Side-chain changes in a minibinder against an Allacma fusca C2 domain-containing protein

The target was a C2 domain-containing protein from Allacma fusca.

Target sequence: MFQNIYAILALGIFCQLSTSTLAVQNITISFFAADLNGCDDLSKCDAFVELLCVTSLSDGRDCGKTKYIQDDNYPVWPEEFTFSNTTGEVLRRWQIKVLDDDVAFNDVIATVVLPFEEFVKATETQRNHKIDLGGRGSLYVTRVNSS

Starting binder sequence: QLTEEDQDTLETLLRMLKHFQKKMQQQGGTKKKKKKKSKKKQKKETQKQFKKMLKFAREFLRSLRQRQ

Every structure and every effect on binding described here was computed, not measured.

The first candidate put glutamate in place of Ser63, which lay in the binder's second helix against the target's Gln126. The change was predicted to benefit binding and entered the working design. Glu63 kept that contact and reached the target's Arg127, adding packing, a salt bridge and a backbone hydrogen bond. Elsewhere, binder Gln49 gained a hydrogen bond to the backbone of target Val76, while binder Phe60 and Arg67 settled against target Gln126 and Thr125, respectively. The gain may have reflected this broader fit more than any single bond.

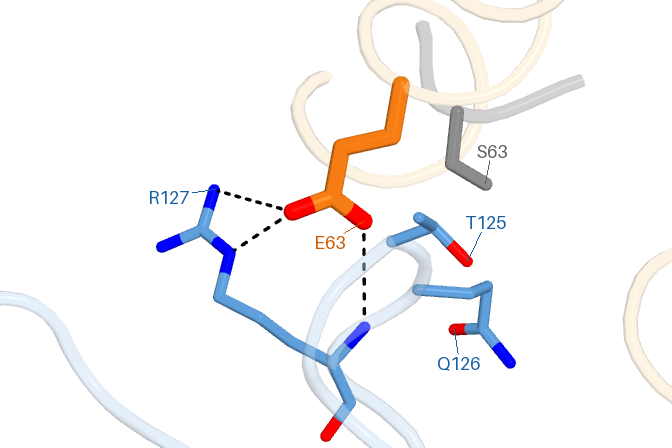
Glutamate in place of Ser63 near target Thr125, Gln126 and Arg127, with the old side chain gray, the new one orange and target residues blue. The close-ups each come from a single predicted structure, whose polar contacts are dashed; the discussion ignores those that don't recur across predictions.

Next came arginine in place of Gln49, a second-helix residue that rested on the target's Ile69 and Val76 and hydrogen-bonded to the Val76 backbone. The variant was predicted to bind less tightly than the working design and was dropped. Arginine kept the packing but lost the hydrogen bond, suggesting that glutamine's shorter, neutral side chain was better placed to meet this backbone.

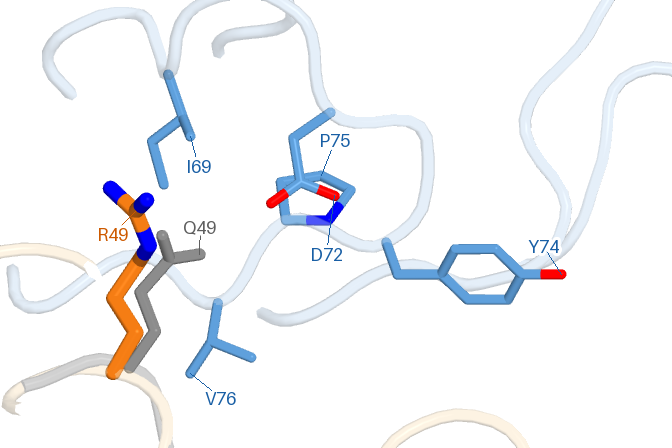
Arginine in place of Gln49, with target Ile69, Asp72, Tyr74, Pro75 and Val76.

In the binder's loop, histidine was tried in place of Lys35, which only grazed the target's Gln70. Predicted affinity held steady, and lysine stayed. Histidine made no lasting contact, so there was probably little to gain or lose.

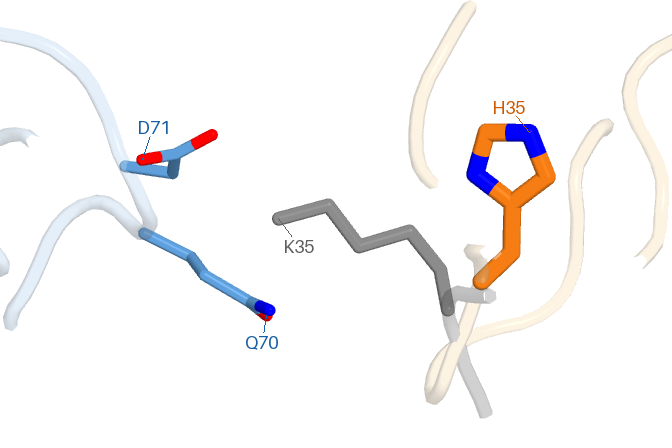
Histidine in place of Lys35, with target Gln70 and Asp71.

Lysine in place of Arg67 altered the end of the second helix, where arginine leaned on the target's Thr125. The modelled interaction remained about as strong, and the change was not kept. Lysine touched the same threonine, and either long, positive side chain apparently served.

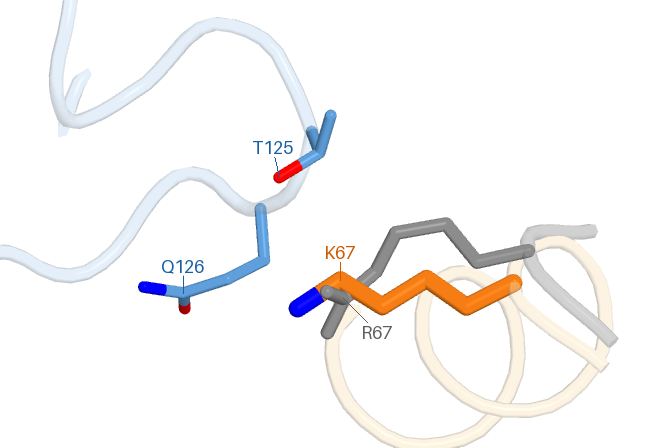
Lysine in place of Arg67, with target Thr125 and Gln126.

Arginine in place of Glu59 reversed the charge of a second-helix residue that packed against the target's Arg127 and formed a salt bridge with it. This binder was predicted to hold the target about as tightly as the working design, which stayed as it was. Arg59 still touched Arg127, now bringing like charges together. The contacts did not explain the tolerance, though exposure to water can soften charge effects.

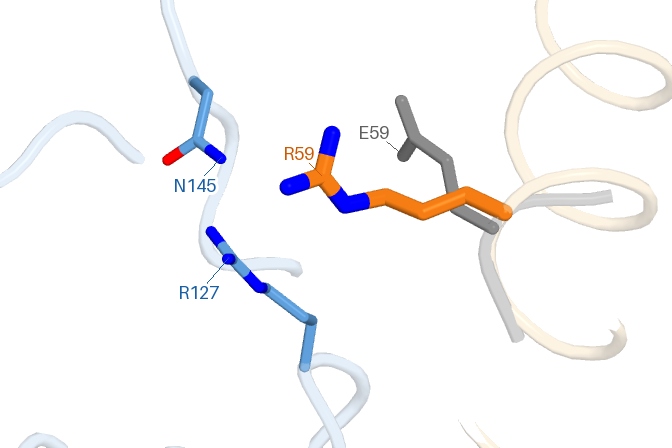
Arginine in place of Glu59, with target Arg127 and Asn145.

In the first helix, isoleucine went in place of Met16, which nestled against the target's Phe32, Ala34 and Tyr74. The change was expected to lower affinity sharply and was rejected. Isoleucine reached only Phe32. Being shorter and branched close to the backbone, it probably could not span this hydrophobic patch as flexible methionine did.

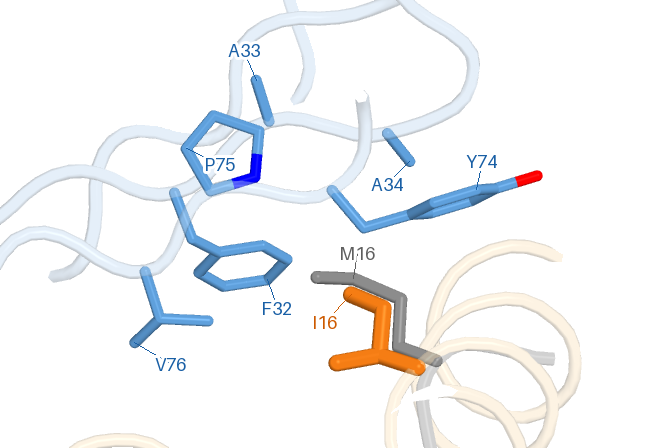
Isoleucine in place of Met16, with target Phe32, Ala33, Ala34, Tyr74, Pro75 and Val76.

Aspartate in place of Glu45 shortened a second-helix side chain that just brushed the target's Ile69. For predicted binding, the change was neutral, and it was not adopted. Aspartate had no stable target contact, but losing a faint touch between an acid and a hydrophobic residue presumably cost little.

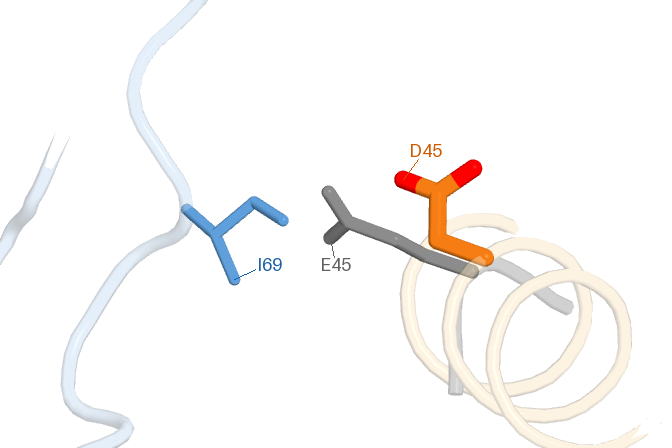
Aspartate in place of Glu45, with target Ile69.

Another candidate had arginine in place of Phe60, whose ring lay on the target's Gln126. The modelled complex was weaker than that of the working design, so phenylalanine stayed. Arginine only skimmed target Gln126 and Asn128, and binder Glu63 and Arg67 lost their packing on target Arg127 and Thr125, respectively. A flat ring probably seated this end of the helix better than a flexible, charged chain.

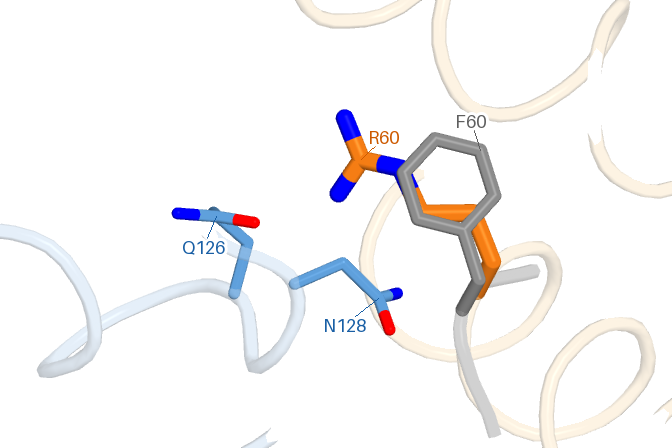
Arginine in place of Phe60, with target Gln126 and Asn128.

Methionine was then put in place of Leu13, a first-helix residue resting on the target's Phe32. Predicted affinity went up, and the change joined Glu63 in the working design. Met13 packed on the same ring, while farther away binder Lys23 hydrogen-bonded to the backbone of target Asp71, binder Lys37 met target Gln70, and binder Gln49 hydrogen-bonded to target Asp72. The local contact alone did not explain the gain; methionine's flexibility may have let the whole binder sit slightly better.

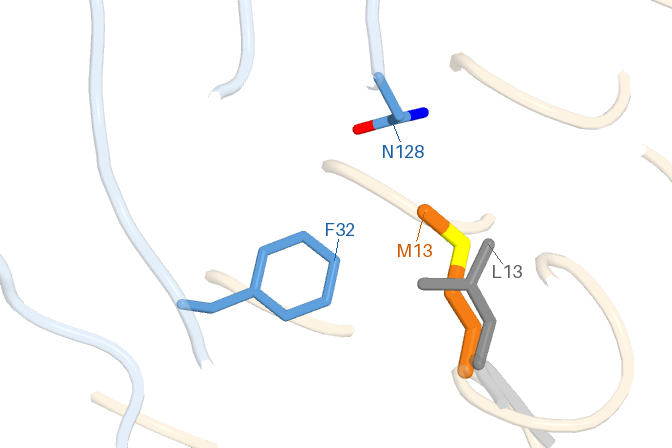
Methionine in place of Leu13, with target Phe32 and Asn128.

Phenylalanine in place of Gln49 removed an amide that now hydrogen-bonded to both the target's Asp72 and its Val76 backbone, besides packing on Ile69 and Val76. The predicted interaction weakened greatly, and the candidate was discarded. No reliable binding arrangement emerged, so its contacts could not be read. Phenylalanine's side chain cannot make those hydrogen bonds and may have been too bulky. Together with the arginine result, this suggested a need for glutamine's particular size and polarity.

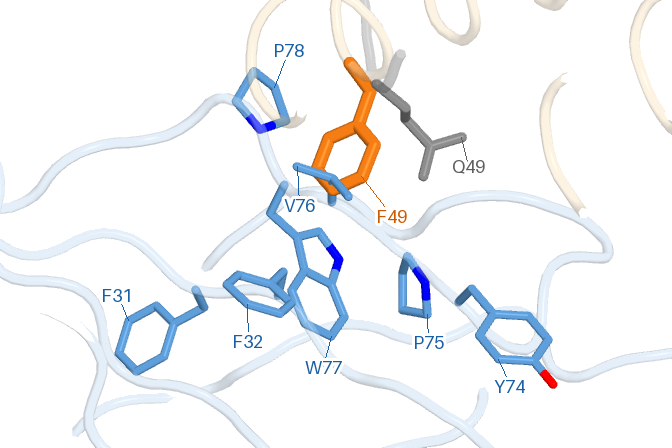
Phenylalanine in place of Gln49, laid onto the earlier design's pose, with target Phe31, Phe32 and Tyr74 through Pro78.

Glutamine in place of Glu63 took the charge off a residue that touched the target's Gln126 and held Arg127 through packing, a salt bridge and a backbone hydrogen bond. The binder was predicted to bind about as tightly as before, and glutamate was retained. Glutamine kept everything except the salt bridge, and binder Glu59 also let go of Arg127. Charge pairing with that arginine therefore seemed dispensable.

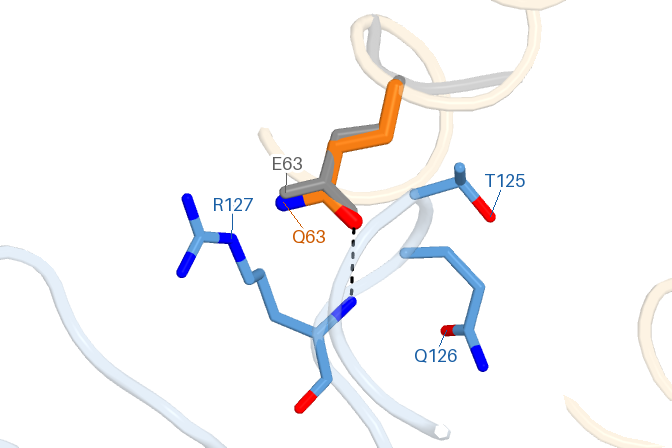
Glutamine in place of Glu63, with target Thr125, Gln126 and Arg127.

Lysine in place of Arg67 was tried again, now with Met13 present and the arginine only lightly touching the target's Thr125 and Gln126. The change was expected to leave affinity intact and was not carried forward. Lysine packed on Thr125, and binder Arg62 no longer sat near the like charge of target Arg127, but neither shift appeared to matter.

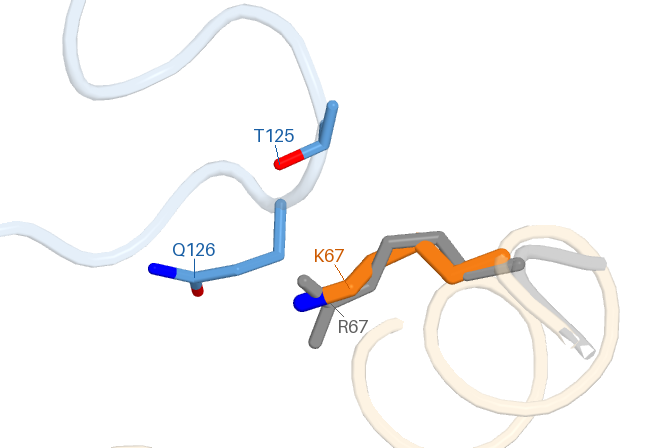
Lysine in place of Arg67 in the Met13 design, with target Thr125 and Gln126.

Methionine in place of Thr9 lengthened a first-helix side chain that hardly reached the target's Asn128 and Tyr140. The computed effect on binding was neutral, so threonine remained. Met9 packed on both, and binder Arg67 gained a hydrogen bond to the backbone of target Thr125. However, binder Lys37 lost its packing on target Gln70 and binder Glu63 its backbone hydrogen bond, so gains and losses may have cancelled.

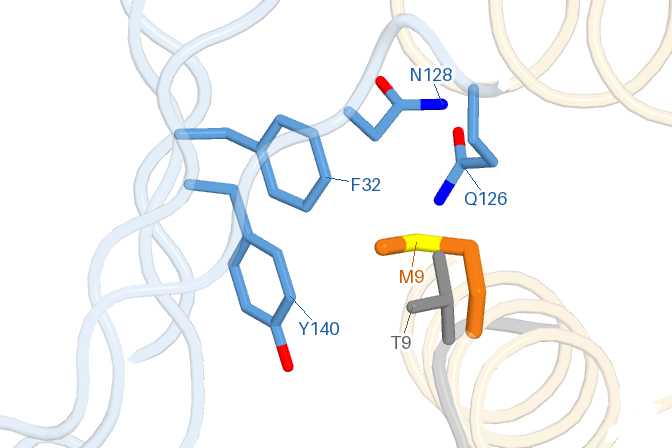
Methionine in place of Thr9, with target Phe32, Gln126, Asn128 and Tyr140.

Alanine in place of Glu63 cut away most of the side chain that engaged the target's Gln126 and Arg127. The complex was predicted to be about as tight as the working design's, which was left unchanged. Alanine touched only Gln126, and the binder's loop lost contacts with target Tyr68 and Asp101. Evidently the bonds to Arg127 were not needed in this design. Glutamate, glutamine and alanine all favor helices more than serine does, which might account for the earlier gain, although serine was not retested alongside Met13.

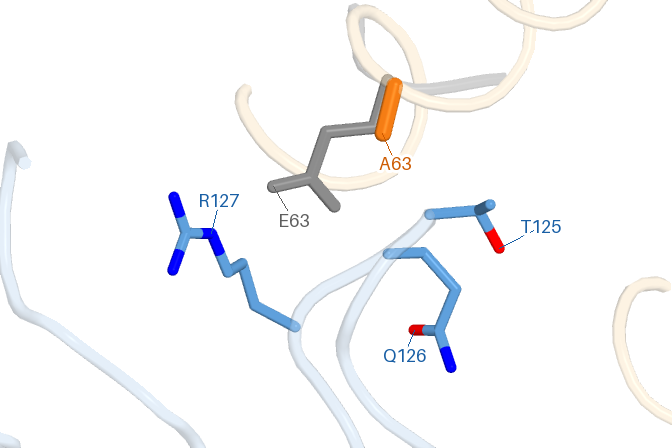
Alanine in place of Glu63, with target Thr125, Gln126 and Arg127.

Tyrosine in place of Phe60 added a hydroxyl to the ring lying on the target's Gln126. Predicted affinity stayed level, and the change was set aside. Tyrosine kept the packing and added a hydrogen bond to Gln126, while binder Lys36 lost its hold on target Tyr68 and Asp101. Given the arginine result, the ring seemed to be the useful feature.

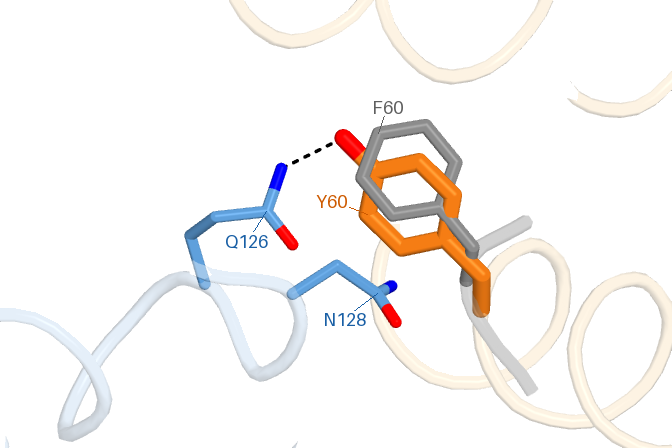
Tyrosine in place of Phe60, with target Gln126 and Asn128.

In the first helix, alanine went in place of Arg15, which formed a salt bridge with the target's Asp35. The modelled interaction kept about the same strength, and arginine stayed. Alanine had no persistent target contact. The salt bridge may have been worth little, or new contacts from binder Thr9 to target Asn128 and from binder Glu45 to the target's Gln70 backbone may have compensated.

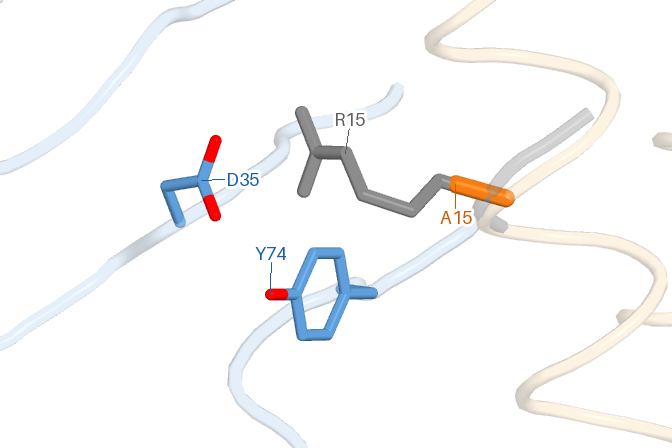
Alanine in place of Arg15, with target Asp35 and Tyr74.

Histidine in place of Arg62 removed a second-helix positive charge close to the target's Arg127. The variant was predicted to bind about as tightly as the working design and was not taken up. Histidine made no regular target contact, and binder Lys37 lost its packing on target Gln70 and binder Glu63 its backbone hydrogen bond. Any relief from repulsion was apparently small or offset.

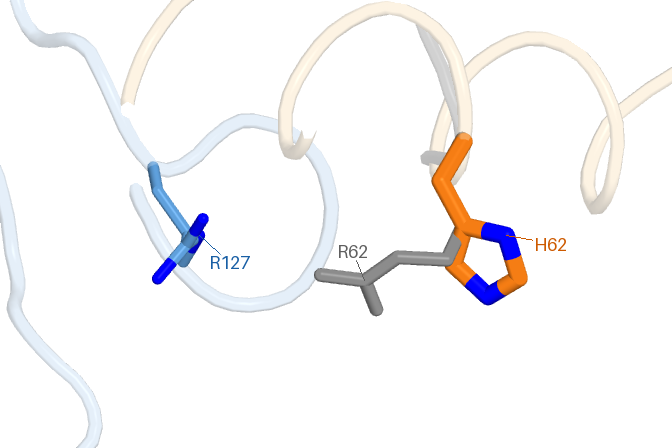
Histidine in place of Arg62, with target Arg127.

The best design overall carried glutamate in place of Ser63 and methionine in place of Leu13. It had a confidently modelled interface and was predicted to bind more tightly than the starting binder.

Final sequence: QLTEEDQDTLETMLRMLKHFQKKMQQQGGTKKKKKKKSKKKQKKETQKQFKKMLKFAREFLRELRQRQ

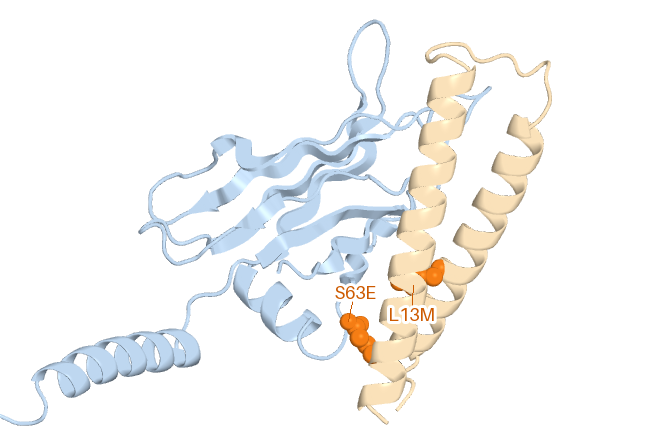
The whole final complex, with the target pale blue, the binder pale orange and the side chains that differ from the start as orange spheres.

For this target, the predictions favored flexible hydrophobic side chains around its Phe32 and Tyr74: methionine over leucine at binder position 13, and strongly over isoleucine at 16. They also favored glutamine at binder position 49, hydrogen-bonding to target Asp72 and the Val76 backbone, and an aromatic ring at 60 against target Gln126. At binder position 63, glutamate beat serine, but glutamine and alanine later did about as well as glutamate.

The modelled interface also included binder Phe20, Met53 and Phe56 around target Phe32 and Val76, along with polar contacts from binder Asp8, Thr12, His19, Lys23, Lys52 and the loop lysines at 34, 36 and 37. None of these was varied, so their importance remained untested.

The changes tried at binder positions 9, 15, 35, 45, 59, 62 and 67 made little predicted difference, and tuning charges around target Arg127 offered no clear return. What the predictions argued against was isoleucine at binder position 16, arginine or especially phenylalanine at 49, and arginine at 60.